Client: What surface does this nanobody cover? The target is a bacterial acylphosphatase: MPEPTERLEAVVTGRVQGVGFRRYVARWARRLALAGWVRNEPDGSVRLVAEGDRAALDRLTRLLWGGPPTADVEAVQGDRGPTEGEGGFRIDR

The starting binder is: QVQLVESGGGLVQAGGSLRLSCAASGSISNVYFLGWYRQAPGKQRELVAAIVRSGKLLYADSVKGRFTLSRDNAKNTVYLQMNSLKPEDTAVYYCNVDSDDPYWGQGTQVTVSS

Predicted complex (target, then binder):
Amino acid sequence: MPEPTERLEAVVTGRVQGVGFRRYVARWARRLALAGWVRNEPDGSVRLVAEGDRAALDRLTRLLWGGPPTADVEAVQGDRGPTEGEGGFRIDR
Amino acid sequence: QVQLVESGGGLVQAGGSLRLSCAASGSISNVYFLGWYRQAPGKQRELVAAIVRSGKLLYADSVKGRFTLSRDNAKNTVYLQMNSLKPEDTAVYYCNVDSDDPYWGQGTQVTVSS
């Protein structure tokens, strides 16, 4: 049986803007068949939403900690909940 | 492909120590995430400790100060030193390496008697 789908809402802090982080997230999310979006926040953080199976979301969370080579991730804060019907994965500025 | 082989599990009295090893068949020096999970009967698998690509160490609150994660890149091996063990630490411990693909070991049993 496939795992039920979930929604991850996450905020990533550290040196994470201007370092290719959003492209990194979108690449992995698409490879993991996750729907949602990622954007830079005015406070310097990166916010994202991802929906899909639990195993894919767990893996995305591990990959967020890794980041692209030029990033320095200090924290990943995430919350899980029911899906809201995201389609595709996009960079939302 | 990377194969992971865990060792070092066993039965130990509360307050004792164990050192888990995870030997990888390939390089672990440039991966996104590298560490240990555990699963007790009837519970979900949980993160215990990890090294992320930046070198930052992550520990579950329940093991902070008692467990130490390290690695030896020359031997492609990651270690979990577990001190001051408690019965609550009883679980199967799994090694995880996450790179372009995720890899998991078969698990090693740790049993802590009171």

Consultant: It covers a largely helical patch, with the target's Y24, W28, L63 and W65 among the positive charges of R31, R59 and R62, and reaches the loop around G67 and the strand bearing E74. Numbering is sequential along each chain, with no antibody scheme. Every structure and outcome here is predicted; none is measured.

Client: Each round mutates the baseline, the best binder so far. Does L to F at position 58, with P to Y at position 102, gain or lose affinity?

Consultant: It is predicted to lose affinity. Binder F58, in CDR2, still rests on the target's W65, and Y102, in CDR3, on its R59. Binder K56 trades contact with W65 for a salt bridge to target E74, binder N96 and D98 add contacts with target R62, and D101 loses its bridge to target R31. Neither mutation can be singled out.

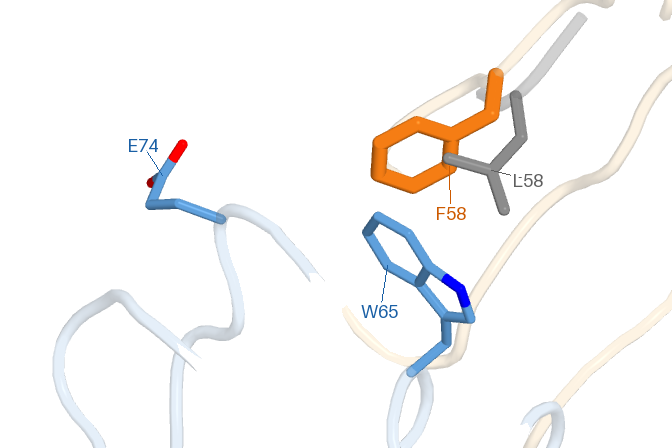
L to F at position 58 near target W65 and E74, with the old side chain gray, the new one orange and target residues blue. These views use one predicted model apiece and draw its polar contacts as dashes; only those that persist from model to model count as bonds in the text.

Client: Does L to K at position 58, with D to V at position 98, hurt or help?

Consultant: It hurts badly in the prediction, leaving no reliable bound arrangement. Binder L58 lay against target W65, and D98, in CDR3, formed salt bridges with target R59 and R62. Removing either a hydrophobic contact or that charge pairing could be costly.

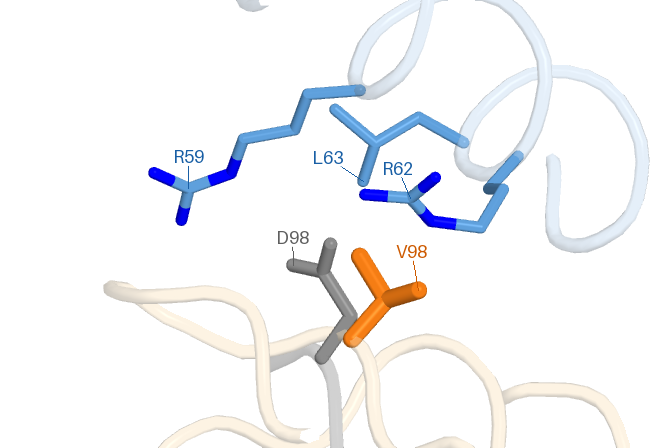
D to V at position 98, with target R59, R62 and L63.

Client: How would D to E at position 98 change engagement?

Consultant: It strengthens predicted engagement and becomes the baseline. Binder E98 keeps both salt bridges and now lies against target R62 as well as R59, though binder K56 leaves target W65. The extra methylene probably lets the same charge sit more comfortably among the arginines.

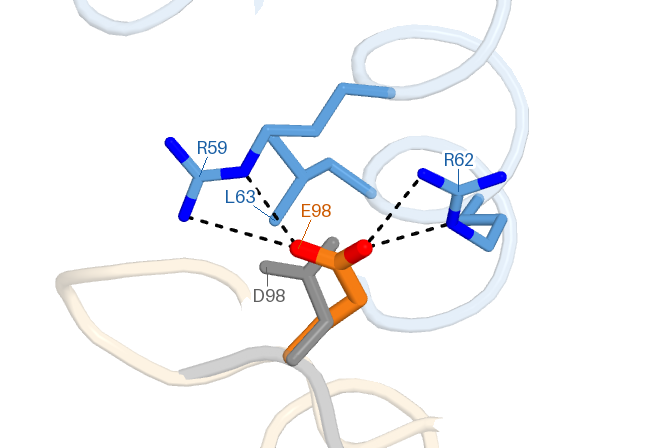
D to E at position 98, with target R59, R62 and L63.

Client: Can E to L at position 98 out-bind that baseline?

Consultant: No, it is predicted to fall far short, and no trustworthy complex emerges. Leucine has similar bulk but cannot pair with target R59 and R62, which suggests that the charge matters.

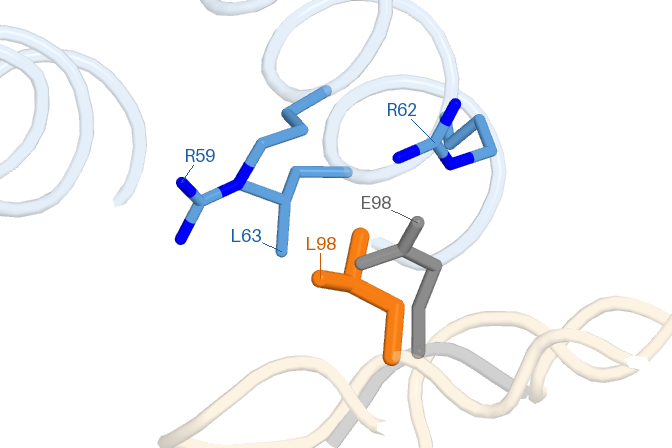
E to L at position 98, with target R59, R62 and L63.

Client: Does L to F at position 58, with D to S at position 100, raise binding?

Consultant: It doesn't; predicted binding drops. Binder F58 stays on target W65, and S100, in CDR3, keeps the backbone hydrogen bonds to target R31 and R59. Binder K56 swaps contact with target E74 for a salt bridge to D72, and binder R53 comes off target G66. Which mutation is responsible is unclear.

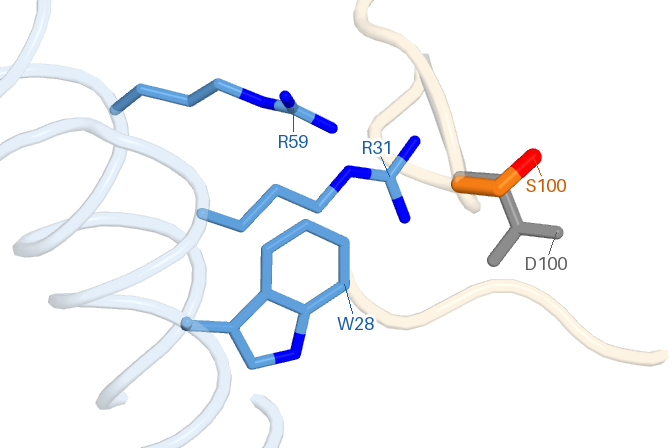
D to S at position 100, with target W28, R31 and R59.

Client: Is affinity gained or lost with N to Q at position 96 and P to D at position 102?

Consultant: The model has it gaining, and both are carried forward. In CDR3, binder N96 only grazed target R62, whereas the longer Q96 settles against it. D102 keeps proline's contact with target R59 and adds a salt bridge to R62. The binder's framework Y37 also gains a hydrogen bond to R62, and its E98 reaches target L63. Surrounding R62 more fully may explain the gain, but the pair shares the credit.

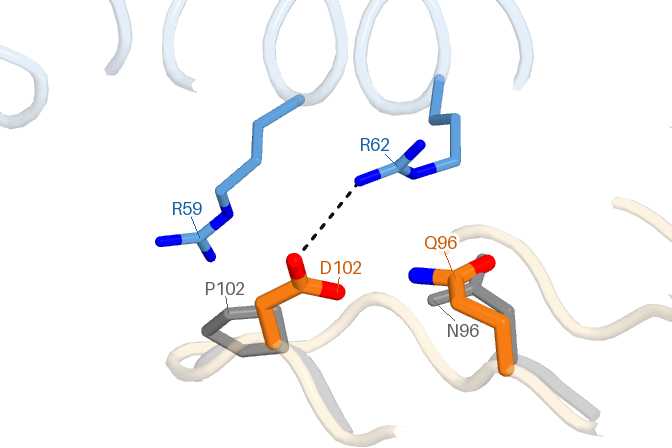
P to D at position 102 and N to Q at position 96, with target R59 and R62.

Client: Does L to F at position 58 help or hurt on its own?

Consultant: It hurts predicted binding. Binder L58 sits on target W65, while F58 holds no consistent contact here. The flat, rigid ring seems to fit less well than branched leucine, and may have contributed to the earlier losses even where it touched W65.

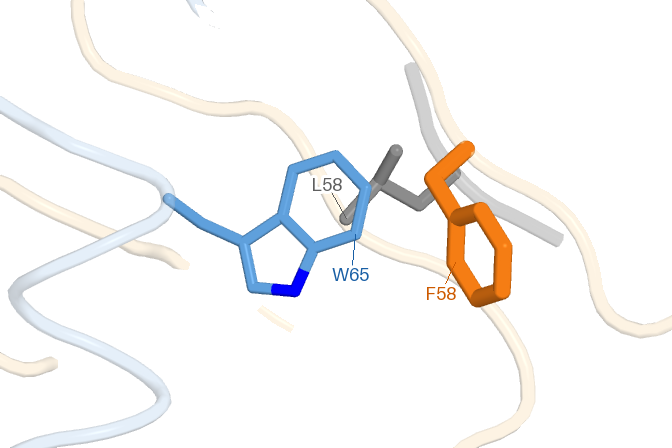
L to F at position 58, with target W65.

Client: What does D to N at position 102 do to engagement?

Consultant: Modelled engagement is about unchanged, so D102 stays. Binder N102 still leans on target R59 but loses the salt bridge to R62, and binder K56 loses one to target E74. The charge at 102 appears dispensable, so its bridge is unlikely to explain the paired gain alone.

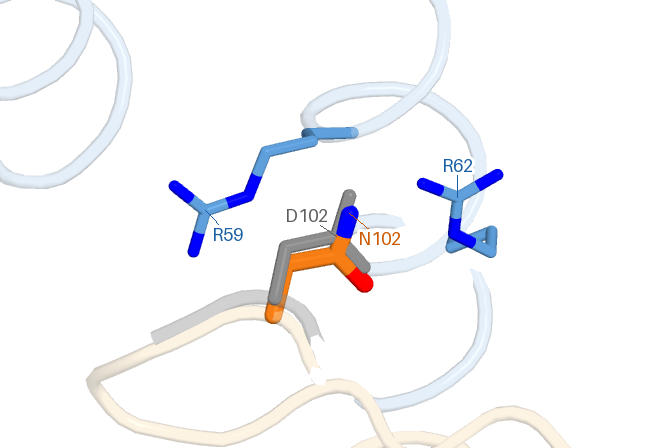
D to N at position 102, with target R59 and R62.

Client: Can D to W at position 100 beat the baseline?

Consultant: No, it falls short in the prediction. Binder D100 offered a backbone hydrogen bond to target R59. W100 keeps that, adds one to target R31 and lies against W28 and R31, while binder D101 bridges to R31. However, binder Y37 loses its hydrogen bond to target R62, and K56 its bridge to target E74. The bulky ring may win local contact by disturbing the fit elsewhere.

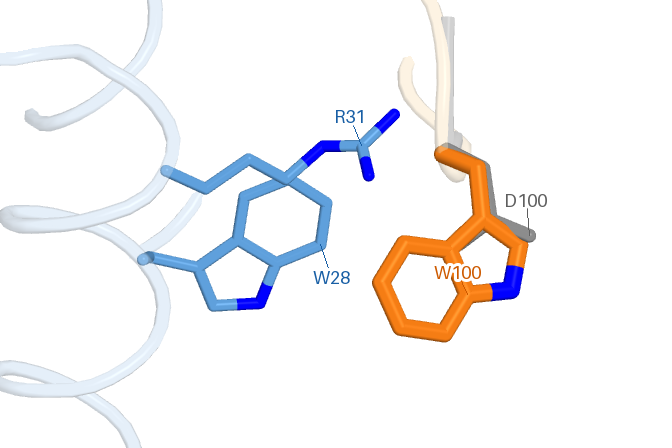
D to W at position 100, with target W28 and R31.

Client: Does V to I at position 52 raise binding?

Consultant: It does, as computed, and I52 joins the baseline. Both side chains at this CDR2 position touch target W65, and the only listed change is a lost salt bridge from binder K56 to target E74. The contacts don't explain the gain, though an extra methyl group plausibly fits the tryptophan more snugly.

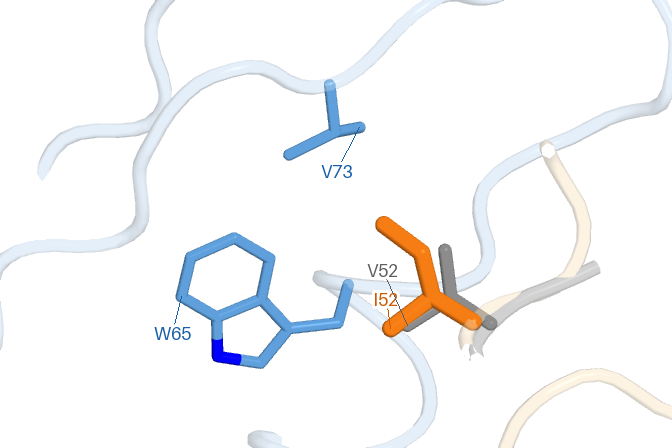
V to I at position 52, with target W65 and V73.

Client: Do I to V at position 52 and Q to N at position 96 together gain or lose affinity?

Consultant: They are predicted to lose a great deal. Binder V52 still touches target W65, but N96 hydrogen-bonds to target R62 where Q96 packed against it. Binder Y37 loses its bond to R62, and Y32 picks up target G66. The loss exceeds the earlier gain from isoleucine, hinting that Q96 matters too, though it is not isolated.

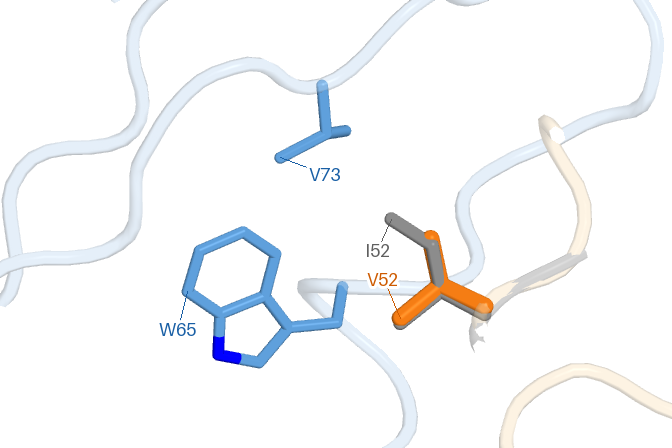
I to V at position 52, with target W65 and V73.

Client: Is K to F at position 56 a help or a hindrance?

Consultant: A hindrance to predicted binding. In this baseline, binder K56 hydrogen-bonds to the backbone of target E74. Phenylalanine has no side-chain donor and finds no lasting contact, so this edge probably suits a long polar residue.

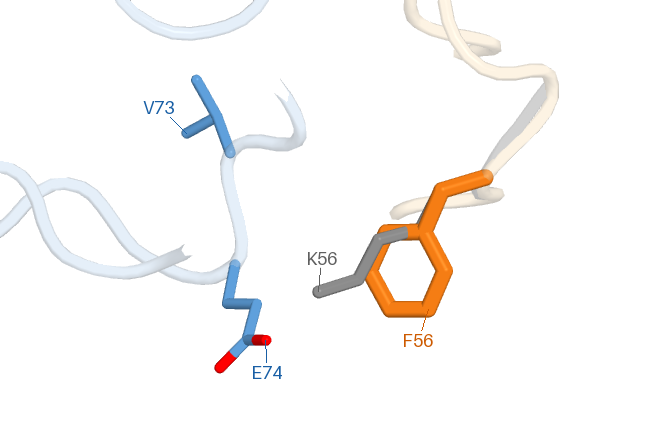
K to F at position 56, with target V73 and E74.

Client: How would L to S at position 58 affect engagement?

Consultant: It greatly weakens modelled engagement. Small, polar serine loses leucine's contact with target W65 and gains no other. With phenylalanine also worse, the position seems to need a hydrophobic side chain of the right size and shape.

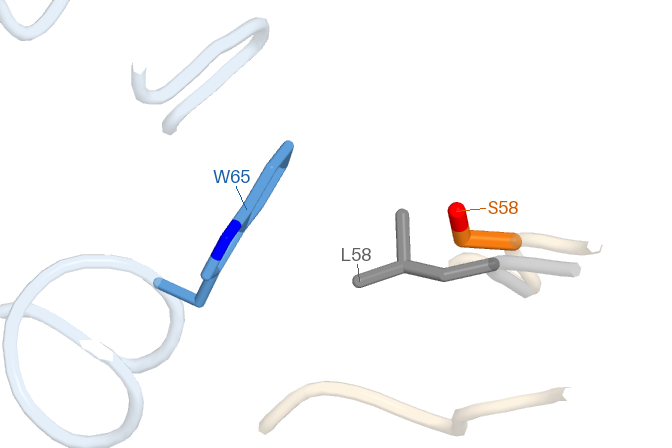
L to S at position 58, with target W65.

Client: Can D to R at position 102 outdo the baseline?

Consultant: No, it is expected to fall well short. Binder R102 still touches target R59, but a positive charge beside target R62 replaces the salt bridge, and binder E98 slips off target L63. Since neutral asparagine is tolerated, repulsion is a likelier cause than the missing bridge.

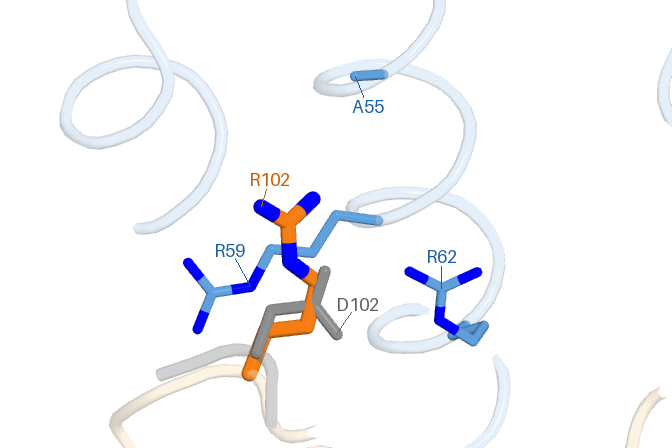
D to R at position 102, with target A55, R59 and R62.

Client: Does Y to K at position 32, with D to I at position 101, raise binding?

Consultant: No, it lowers predicted binding. Binder Y32, in CDR1, nestles against target Y24, W28 and L63; K32 loses W28. Position 101 only brushes target R59 either way. New contacts from binder Q44, R53 and K56 to target R54, G66 and W65, respectively, don't compensate. The lost aromatic contact is a plausible cause, but the two mutations aren't separated.

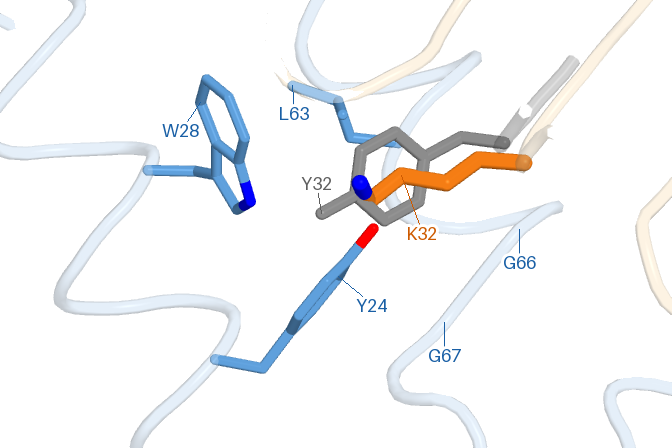
Y to K at position 32, with target Y24, W28, L63, G66 and G67.

Client: On the present baseline, does E to L at position 98 gain or lose affinity?

Consultant: It loses heavily in the prediction. This time the complex holds, with binder L98 touching target R59, R62 and L63 just as glutamate does. Only the salt bridges disappear, which strongly suggests that filling the space cannot replace the charge.

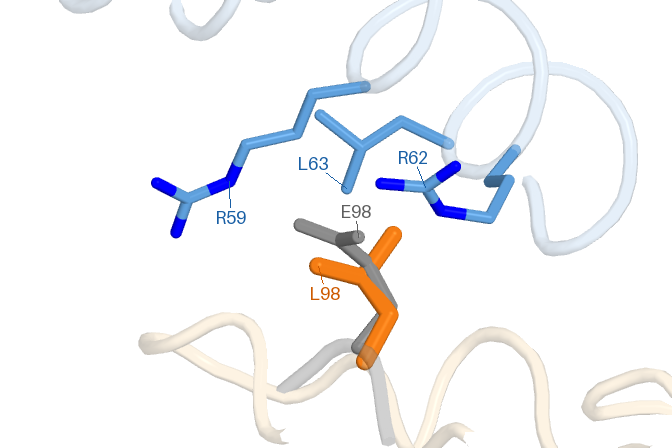
E to L at position 98, with target R59, R62 and L63.

Client: Would I to K at position 52, with E to D at position 98, help or hurt?

Consultant: It would hurt severely by the model, which finds no dependable placement for the binder. Lysine puts a charge where isoleucine met target W65, and aspartate shortens the reach toward target R59 and R62. The starting binder docks with D98, so I suspect lysine more, without a separate test.

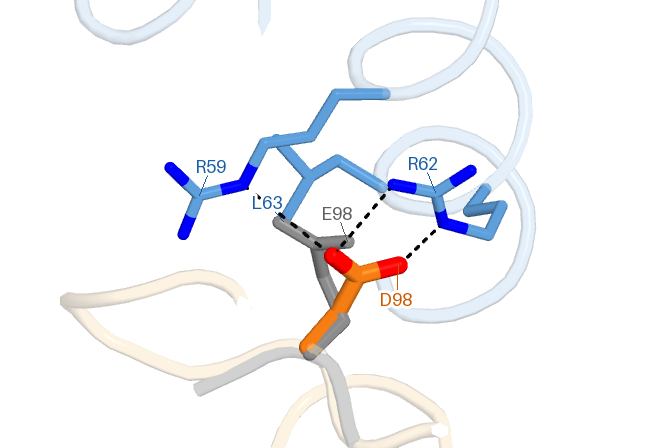
E to D at position 98, with target R59, R62 and L63.

Client: How does R to P at position 53 change engagement?

Consultant: It weakens computed engagement. Binder R53, in CDR2, lies along target G66 and P69 and hydrogen-bonds to the backbone of G67. Proline keeps only G66, probably because it lacks both the reach and a hydrogen-bond donor.

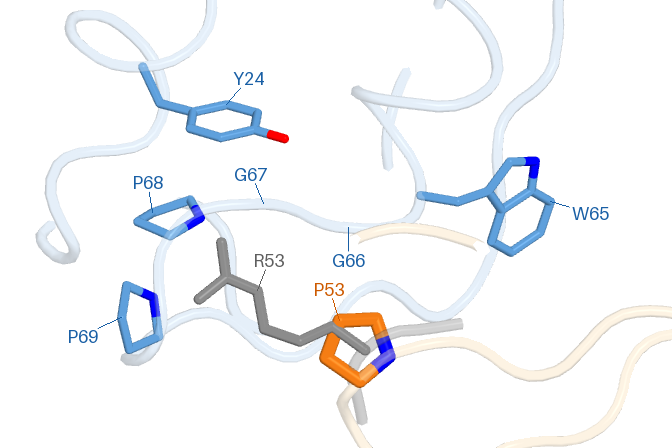
R to P at position 53, with target Y24, W65, G66, G67, P68 and P69.

Client: Can D to Y at position 101 out-bind the baseline?

Consultant: No, it is predicted to roughly tie, so D101 stays. Aspartate skims target R59, and tyrosine skims R31 and R59. So marginal a position apparently cares little which is present.

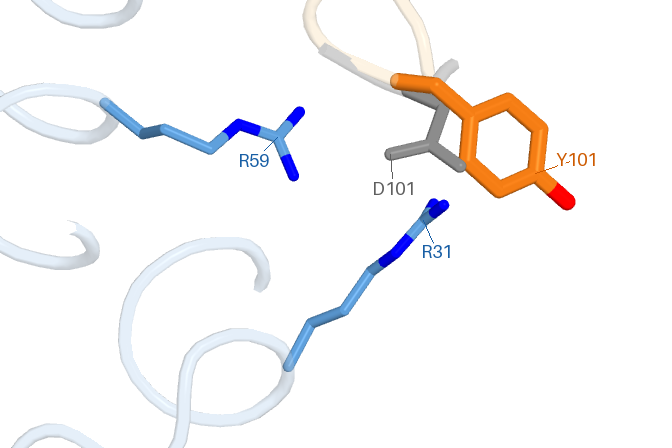
D to Y at position 101, with target R31 and R59.

Client: Which design comes out best overall?

Consultant: The one with V to I at position 52, N to Q at position 96, D to E at position 98 and P to D at position 102. It has a confidently modelled interface and far better predicted binding than the start: QVQLVESGGGLVQAGGSLRLSCAASGSISNVYFLGWYRQAPGKQRELVAAIIRSGKLLYADSVKGRFTLSRDNAKNTVYLQMNSLKPEDTAVYYCQVESDDDYWGQGTQVTVSS

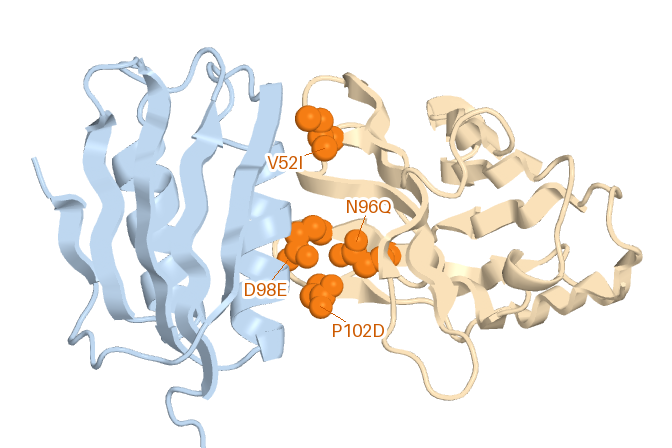
The final complex, with the target pale blue, the binder pale orange and side chains that differ from the start as orange spheres.

Client: What does this target want from a binder?

Consultant: The predictions favor acidic and polar groups around its R59 and R62. Glutamate at binder position 98 is central, accompanied by Q96, Y37 and either aspartate or asparagine at 102. They also favor branched hydrophobic side chains on the target's W65, namely binder I52 and L58, alongside F33. Binder R53 and K56 supply long donors to the target's backbone, and Y32 covers its Y24, W28 and L63, though that tyrosine is never changed alone.

They argue against a hydrophobic replacement at binder position 98, arginine at 102, serine or phenylalanine at 58, proline at 53, phenylalanine at 56 and tryptophan at 100, where extra contact comes with weaker predicted binding.